# Recognizing an Alanine-Rich Helical Face: A Nanobody on NIF3

## The Surface to Be Covered

The binder covers a patch made mostly of two helices. Their exposed faces are rich in alanine, whose small side chains leave a shallow, oily surface, but they also carry polar and charged residues. A loop and the edge of a strand border the patch. The target is NGG1p interacting factor NIF3 from a candidate-phyla bacterium, and the sequence shown may be one domain of it. The binder is a nanobody, numbered here sequentially along its chain.

Target sequence: MTLIESNFVLIRTAVPVAGASKVREAMGAAGAGQQGNYSHCSGSHASTGRFIPLEGAHPAIGQIGQPEEVIEETIEMMCHKDLVENVVLALRGAHPYEEPPIDILPRYDIK

Starting nanobody: EVQLVESGGGLVQPGGSLRLSCAASGRTDDAIMKGWYRQAPGKGRELVAGIITTIEVEGYADSVKGRFTISRDNAKNTLYLQMNSLRPEDTAVYYCAFVRIRVDGDELEIYWYWGQGTLVTVSS

Predicted complex (target, then binder):
């Protein structure tokens, strides 16, 4: 058996809970979460977003200079490498944050 | 068979505007995304703007947000890119692309359809 880099990556973001379903749907509609005959496959968990908006920010939540804590959902979806840009574009289009946290993580398969 | 033909490129001064068109022929109603890409000389092709067709979500690269607007006319099977406040760094060949996916057993098949491109030059 050999460890090889997958053609699929993991895309992770965090979003206020009220916006989570829209972001999951946008990512799935762009092709994320395709696993065999299942579409829109995702994993998620509750998380707390913490940040301080700085001068020049246009925050969806909070006030410039004030520490904020937001109840969020962290969403993880598998995505074929060739669709990553599509999925990220969809994610940004659906996400309420000006600068959403987006992670693209390599995955490996065992062959 | 899907064919895409871009038009509307040309030479424009910084700060100017252009509207690109992508005329599609063939069956395109099952594309999951329709988008515009660009390739500057000596660089890779990059996604500029896209529409996720089933949920009508639009997205833009950071470099063009607020200046470019993607739209479509389904009756004419045409995708548009309105480009305002153009800058020299927007100089590139612009391509439209449609993306379809198909599941074949455990395999995800991704079908890309590309036009031949239209040149946009932003220079004084």
């Amino acid at each position: 058996m050999t460890l090889i880099e997958s053609n699929f990556v993991l895309i992770r973001t965090a979003v206020p809970v009220a916006g989570a379903s829209k972001v999951r749907e946008a990512m799935g509609a762009a092709g994320a979460g395709q696993q065999g005959n299942y579409s829109h496959c995702s994993g998620s968990h509750a998380s707390t977003g913490r940040f301080i908006p700085l001068e020049g920010a246009h925050p969806a939540i909070g006030q410039i200079g004030q520490p904020e804590e937001v109840i969020e959902e962290t969403i993880e979806m598998m995505c074929h490498k060739d669709l990553v840009e599509n999925v990220v574009l969809a994610l940004r289009g659906a996400h309420p944050y000006e600068e959403p946290p987006i992670d693209i993580l390599p995955r490996y398969d065992i062959k | 068979e899907v064919q895409l033909v871009e038009s509307g490129g040309g030479l424009v001064q910084p700060g100017g505007s252009l509207r690109l068109s992508c005329a599609a022929s063939g069956r395109t109603d099952d594309a999951i995304m329709k988008g515009w890409y660009r390739q500057a000389p000596g660089k890779g092709r990059e996604l500029v703007a896209g529409i996720i067709t089933t949920i009508e979500v639009e997205g833009y690269a950071d470099s063009v947000k607020g200046r470019f607007t993607i739209s479509r006319d389904n009756a004419k099977n045409t995708l548009y890119l309105q480009m305002n406040s153009l800058r020299p760094e927007d100089t590139a060949v612009y391509y439209c692309a449609f993306v379809r996916i198909r599941v074949d057993g455990d395999e995800l098949e991704i079908y890309w359809y590309w036009g031949q491109g239209t040149l946009v030059t932003v220079s004084s």

Both the structures and the outcomes below are computed from modelled complexes of target and binder, not measured, so whether any of these designs really binds is unknown.

In the starting model, the binder's Tyr37 hydrogen-bonds to the target's Asn86, near the middle of the patch, and Met33 lies over the same residue. From the second loop, Ile52 and Ile55 cover Ala26, Ala29, Ala30 and Ala90. From the third, Ile101 and Ile110 rest against Leu83, and Ile110 also meets His80. At the edge, the binder's Asp62 forms a salt bridge with the target's Arg92. This design is the first baseline.

## The Third Loop, Gln34 and Asn86

The first trial puts phenylalanine in place of Leu108, a third-loop residue that rests against the target's Gln34. The swap is predicted to diminish binding severely, and the baseline stays. The model finds no dependable placement for Phe108, so there are no new contacts to read; the ring may simply be too bulky for this spot.

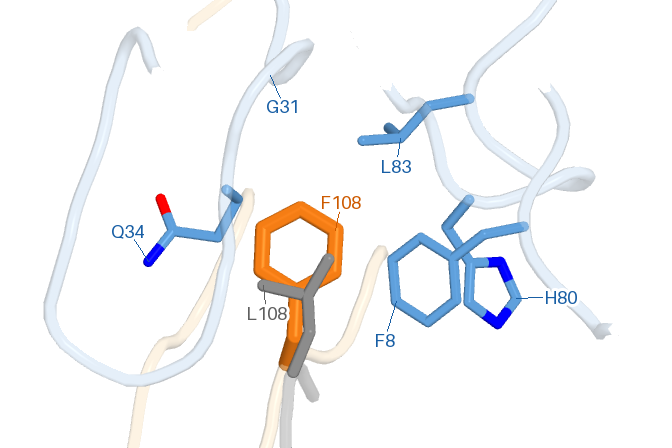
Phenylalanine in place of Leu108, near the target's Gln34, His80 and Leu83; the old side chain is gray, the new one orange and the target's residues blue. In every panel, a dashed line is a polar contact in that particular model; only those that persist from model to model count as bonds in the text.

The next trial places threonine in place of Val99, also in the third loop, where valine comes near the target's Leu83 and Asn86 but makes little contact. This swap is predicted to boost binding, and it becomes part of the baseline. Thr99 hydrogen-bonds to Asn86, while Met33 now reaches Leu89 and Val57 reaches Ala26 and Ala94. A hydroxyl probably suits the polar Asn86 better than valine's purely oily side chain.

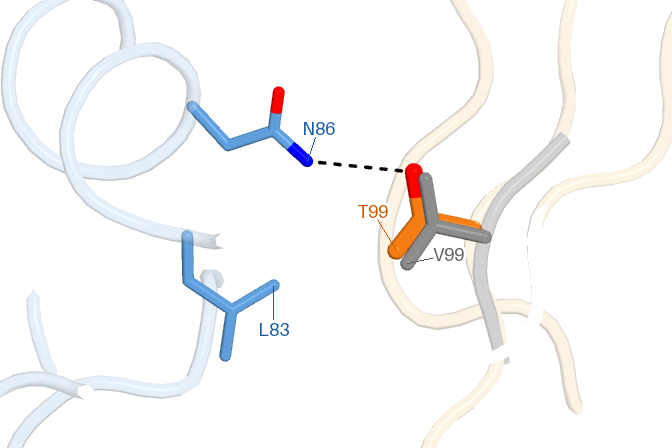
Threonine in place of Val99, with the target's Leu83 and Asn86.

Two swaps come together in the following trial: leucine in place of Ile55, which covers the target's Glu25, Ala26 and Ala29, and isoleucine in place of Leu108, which now touches Phe8, Gln34 and His80. Together they are expected to leave binding about level, and the baseline is kept. Leu55 gives up Ala26, while Ile108 holds all three of its neighbors. The near-equal size and oiliness of leucine and isoleucine probably explain the small effect.

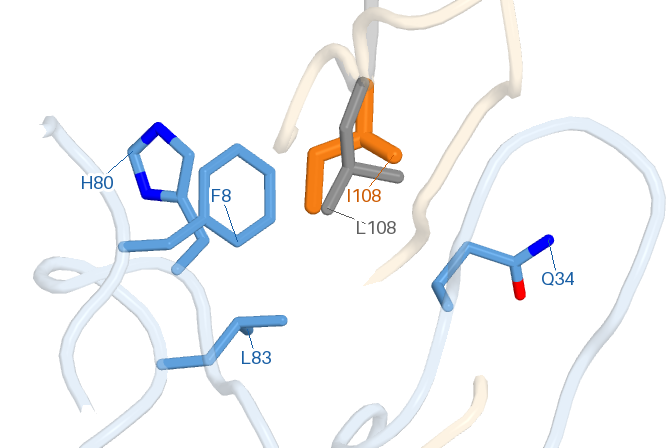
Isoleucine in place of Leu108, with the target's Phe8, Gln34 and His80.

## The First Loop over Asn86 and Leu89

Next, isoleucine stands in place of Met33, the first-loop residue lying over the target's Asn86 and Leu89. The swap is expected to hurt binding, and the baseline does not change. Ile33 keeps Asn86 and gains Ala30 but loses Leu89; nearby, Ile52 lets go of Ala30, and Val57 of Ala26 and Ala90. Isoleucine's shorter side chain likely covers less of the helix.

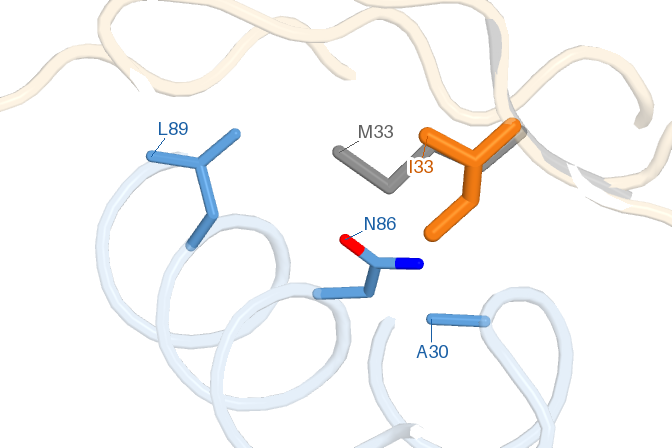
Isoleucine in place of Met33, with the target's Ala30, Asn86 and Leu89.

The same position changes again, to asparagine in place of Met33, alongside phenylalanine in place of Gly59, a second-loop residue close to the target's Leu89 and Gly93 but with little contact. Binding is predicted to diminish sharply, so neither swap is carried forward. No reliable placement emerges for either residue. The loss of an oily side chain at 33 or the added bulk at 59 could be responsible, and this trial cannot separate them.

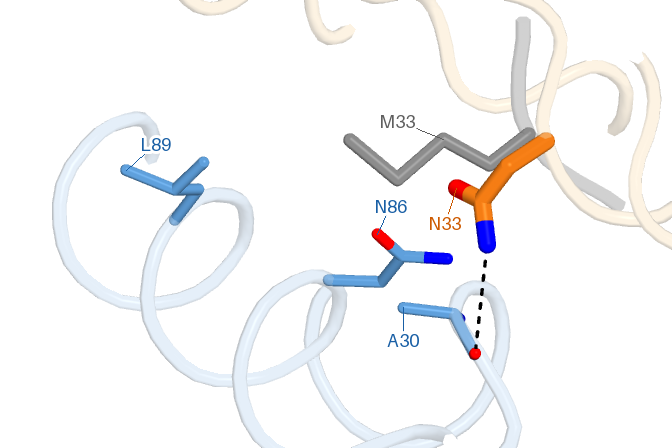
Asparagine in place of Met33, with the target's Ala30, Asn86 and Leu89.

## The Second Loop on the Alanine Helices

Isoleucine now comes in place of Val57, which rests on the target's Ala26, Ala90, Gly93 and Ala94, together with alanine in place of Val103, which touches Gln34. The pair is predicted to make no real difference, and the baseline remains. Ile57 trades Ala90 and Ala94 for Lys22, and Ala103 keeps only light contact around Gln34, Gly36 and Asn37. Gains and losses may roughly cancel, though the trial does not show how each swap fares alone.

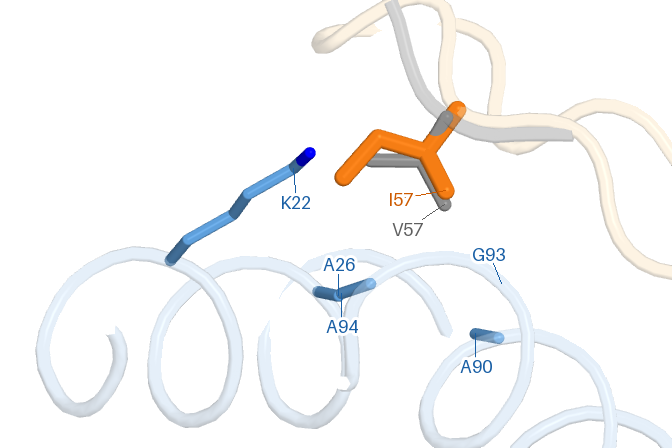
Isoleucine in place of Val57, with the target's Lys22, Ala26, Ala90, Gly93 and Ala94.

Another pair follows: methionine in place of Ile32, which sits near the target's Ala29, Ala30, Gly31 and Leu83 without much contact, and isoleucine in place of Thr99, which hydrogen-bonds to Asn86. Together they are expected to hurt binding badly, and the baseline stands. The model cannot settle where the new residues lie. Isoleucine's side chain cannot hydrogen-bond to Asn86, which may contribute, but the share of Met32 is unknown.

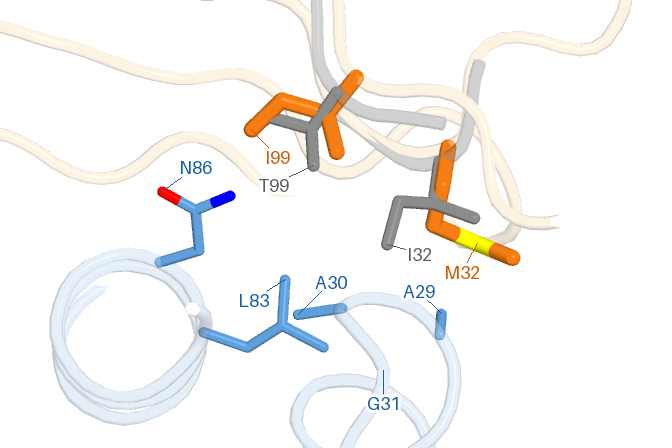
Methionine in place of Ile32 and isoleucine in place of Thr99, laid onto the earlier design's pose, with the target's Ala30, Leu83 and Asn86.

The trial after that sets glycine in place of Ile52, which covers the target's Ala29, Ala30 and Ala90, and methionine in place of Ile110, which meets His80 and Leu83. A severe loss of binding is predicted, and both swaps are dropped. Neither new residue has a trustworthy placement. Glycine has no side chain with which to cover the alanines, a plausible cause, but Met110 could matter as much.

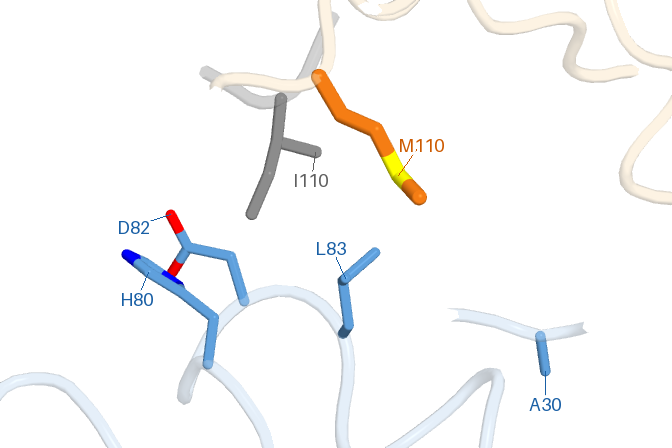
Methionine in place of Ile110, laid onto the earlier design's pose, with the target's His80, Asp82 and Leu83.

Phenylalanine then takes the place of Ile55, which rests on the target's Glu25, Ala26 and Ala29. Predicted binding holds about steady, and the baseline is unaltered. Phe55 gives up Ala29 and reaches Lys22; Ile52 exchanges Ala30 for Ala26, and the binder's Asp62 no longer lies near the like-charged Glu99. The ring probably finds about as much surface as it gives up.

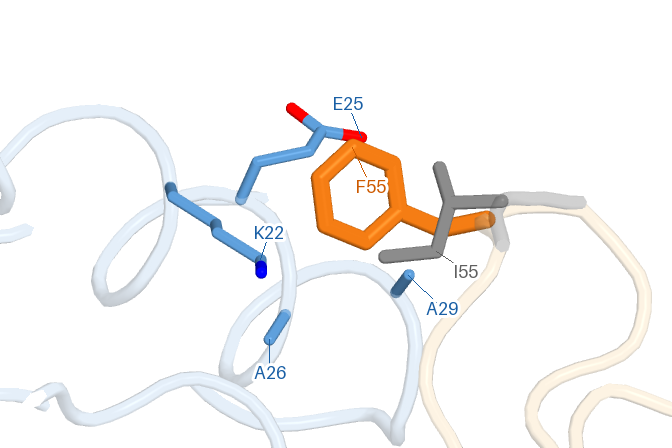
Phenylalanine in place of Ile55, with the target's Lys22, Glu25, Ala26 and Ala29.

## Around Asn86, Asp82 and Asn37

Here phenylalanine is tried in place of Met33, which covers the target's Asn86 and Leu89, along with glycine in place of Asp106, a third-loop residue with no steady contact. The pair is predicted to boost binding, and both swaps enter the baseline. Phe33 keeps both neighbors, and the backbone of Gly106 hydrogen-bonds to the target's Asn37, although Val57 loses Ala26 and Ala90. The broad ring and the new bond may each help; the trial credits neither alone.

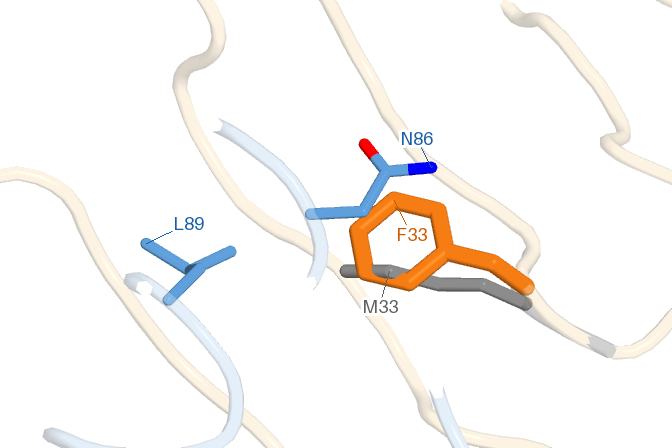
Phenylalanine in place of Met33, with the target's Asn86 and Leu89.

From this new baseline, tyrosine is placed in place of Trp112, a third-loop residue that lies near the target's Asp82 and Asn86 with only slight contact. The swap is expected to help binding, and it is carried forward. The side chain of Tyr112 hydrogen-bonds to the backbone of Asp82 and to Asn86. Ile52 gains Ala26, while Phe33 loses Leu89. Tyrosine's hydroxyl, joined to a smaller ring system, likely suits this polar spot.

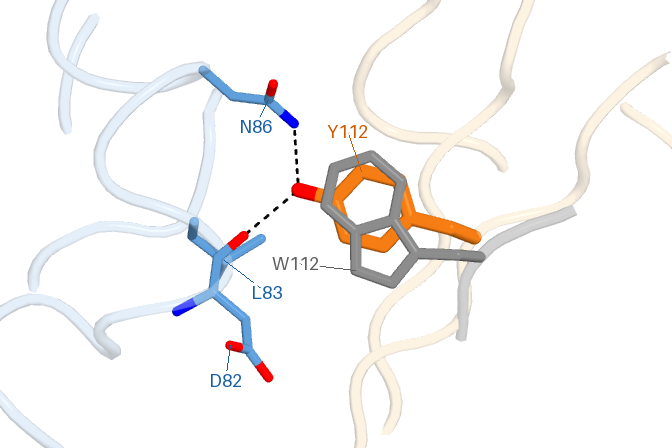
Tyrosine in place of Trp112, with the target's Asp82, Leu83 and Asn86.

The next trial joins aspartate in place of Thr54, which lies near the target's Ala29 with little contact, and valine in place of Gly106, whose backbone bonds to Asn37. Binding is predicted to diminish severely, and the baseline is retained. The new residues have no settled position in the model. A charge beside alanine, or bulk where glycine had none, might be to blame; the two are not isolated.

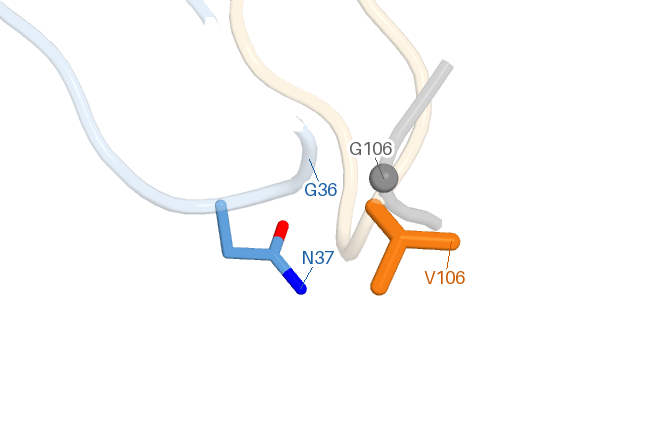
Valine in place of Gly106, laid onto the earlier design's pose, with the target's Gly36 and Asn37.

Serine in place of Asp30 tests a first-loop residue that has no steady contact with the target. Binding is expected to stay much the same, and the baseline is not replaced. Ser30 makes no steady contact either, which probably explains the small effect.

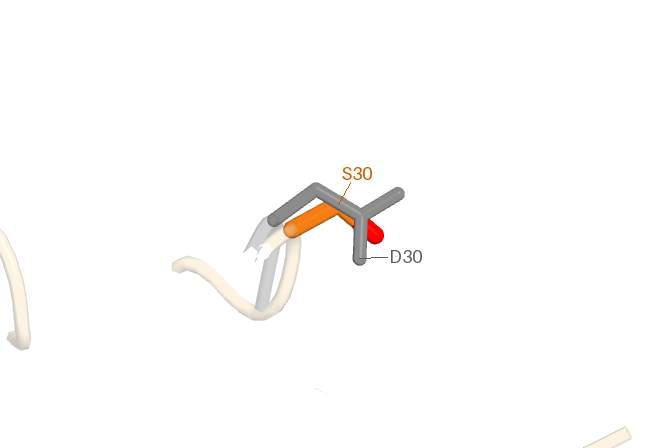
Serine in place of Asp30, with no target residue close enough to be drawn.

Position 33 returns, with serine in place of Phe33, which rests on the target's Asn86, and leucine in place of Ile52, which covers Ala26, Ala29, Ala30 and Ala90. The two together are expected to hurt binding, and the baseline persists. Ser33 hydrogen-bonds to Asn86, and Leu52 keeps all four alanines. Losing the ring's bulk may cost more than the new bond returns, but the pairing leaves this unproven.

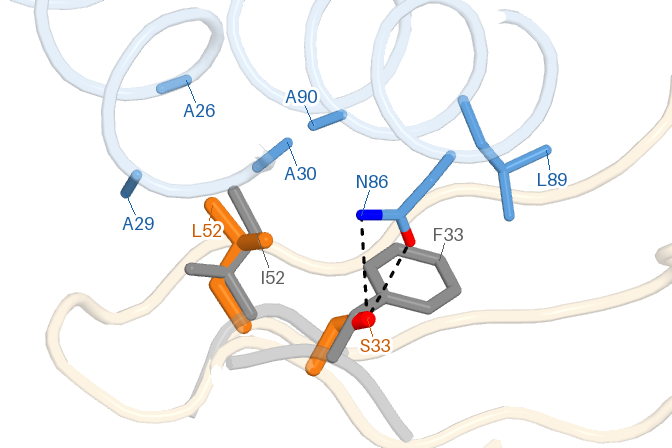
Leucine in place of Ile52 and serine in place of Phe33, with the target's Ala29, Ala30, Asn86 and Ala90.

Isoleucine is then tried in place of Phe33, again over the target's Asn86, with aspartate in place of Gly59, near Leu89 and Gly93. A large drop in binding is predicted, and the baseline stays put. The model offers no firm placement for either residue. The smaller side chain at 33 and a charge near oily Leu89 are both possible causes, still entangled.

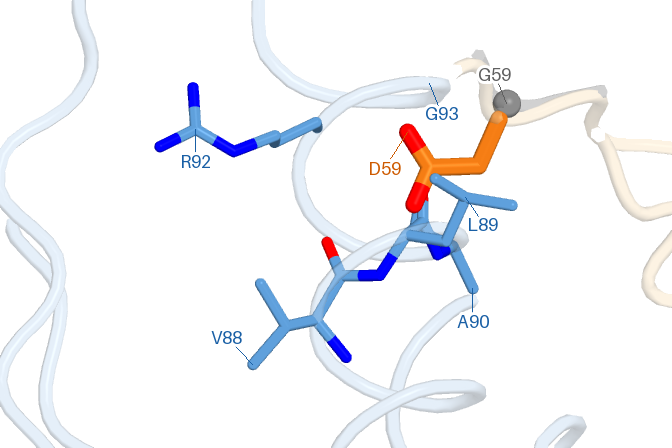
Aspartate in place of Gly59, laid onto the earlier design's pose, with the target's Leu89, Arg92 and Gly93.

## Back to Gln34 and the Alanines

Arginine in place of Leu108 replaces a side chain nestled among the target's Phe8, Gln34 and His80. The swap is predicted to diminish binding severely, and it is not kept. Arg108's side chain hydrogen-bonds to the backbone of Gly36 but loses all three old neighbors. Ile101 shifts from Leu83 to Gln34, Val103 leaves Gln34, and Asp62 moves away from Glu99. A long, charged side chain is probably a poor substitute for leucine beside Phe8.

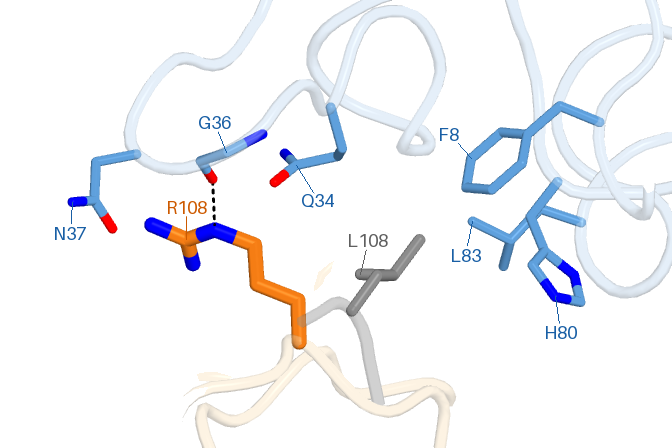
Arginine in place of Leu108, with the target's Phe8, Gln34, Gly36 and His80.

Valine comes next in place of Ile52, which covers the target's Ala26, Ala29, Ala30 and Ala90. Binding is predicted to improve, and the swap joins the baseline. Val52 keeps every neighbor except Ala26. The contacts therefore do not explain the gain; a slightly smaller side chain may fit better against the alanines.

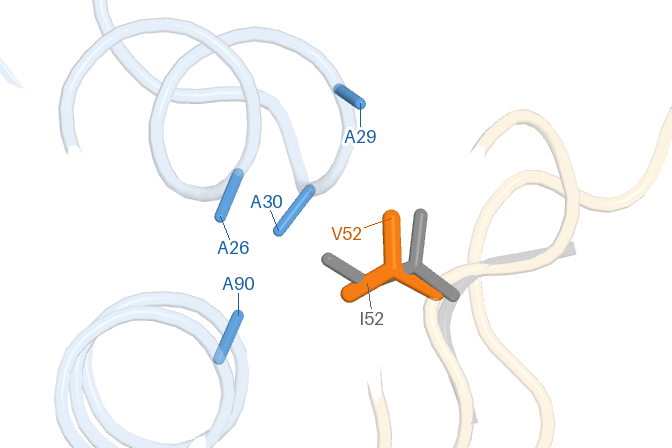
Valine in place of Ile52, with the target's Ala26, Ala29, Ala30 and Ala90.

Aspartate in place of Gly50, which lies near the target's Leu89 with little contact, is paired with histidine in place of Tyr112, which bonds to Asn86 and the backbone of Asp82. Together they are expected to hurt binding severely, leaving the baseline as it was. Neither residue can be placed with confidence. A charge near Leu89 or the loss of tyrosine's hydroxyl could be the reason.

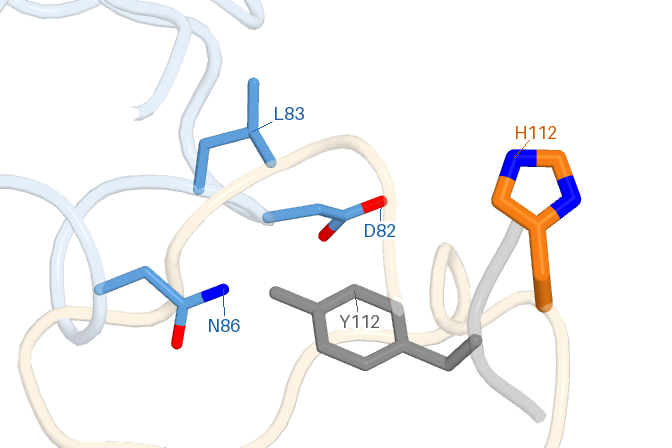
Histidine in place of Tyr112, laid onto the earlier design's pose, with the target's Asp82, Leu83 and Asn86.

Threonine in place of Glu58 changes a second-loop residue that only grazes the target's Gly93. Predicted binding is about equal, and the baseline holds. Thr58 grazes Gly93 in the same way, so the contacts give little reason to expect a change.

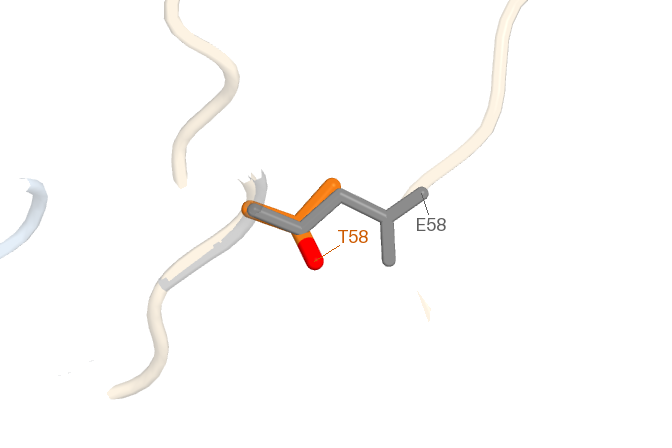
Threonine in place of Glu58, with no target residue close enough to be drawn.

The best design overall is thus the baseline set by valine at 52. It also carries Phe33, Thr99, Gly106 and Tyr112, and is predicted to bind far more strongly than the starting nanobody.

Best design: EVQLVESGGGLVQPGGSLRLSCAASGRTDDAIFKGWYRQAPGKGRELVAGIVTTIEVEGYADSVKGRFTISRDNAKNTLYLQMNSLRPEDTAVYYCAFTRIRVDGGELEIYYYWGQGTLVTVSS

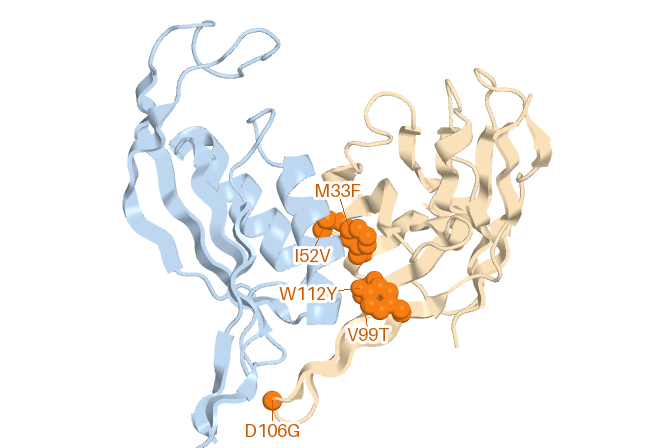
The whole final complex, with the target pale blue, the binder pale orange and the side chains that differ from the start as orange spheres.

## What This Target Wants from a Binder

The predictions favor a polar center within an oily frame. At the target's Asn86, Tyr37, Thr99 and Tyr112 all supply hydrogen bonds. Threonine at 99 is favored over valine, and tyrosine at 112 over tryptophan, each in a trial of its own. Position 33 wants a large, oily side chain: methionine serves, and phenylalanine is in the best design, though it arrived with Gly106. Isoleucine alone is unfavorable there, and asparagine and serine appear only in losing pairs.

Over the alanines, position 52 favors valine over isoleucine, while glycine fails only in company with another swap. Position 55 accepts isoleucine or phenylalanine, and leucine in a neutral pair; position 57 holds valine, with isoleucine also tolerated in a pair. Beside Phe8, Gln34 and His80, position 108 wants leucine, or probably isoleucine; phenylalanine and arginine each do severe predicted harm alone. Ile101 and Ile110 add oily contact at Leu83.

Glycine looks the safer choice at 50, 59 and 106, though every swap that replaced it came with another. Positions 30 and 58 seem free to vary, at least to serine and threonine. What the predictions advise against is bulk or charge at 108, and, less certainly, charge near Leu89 and Ala29.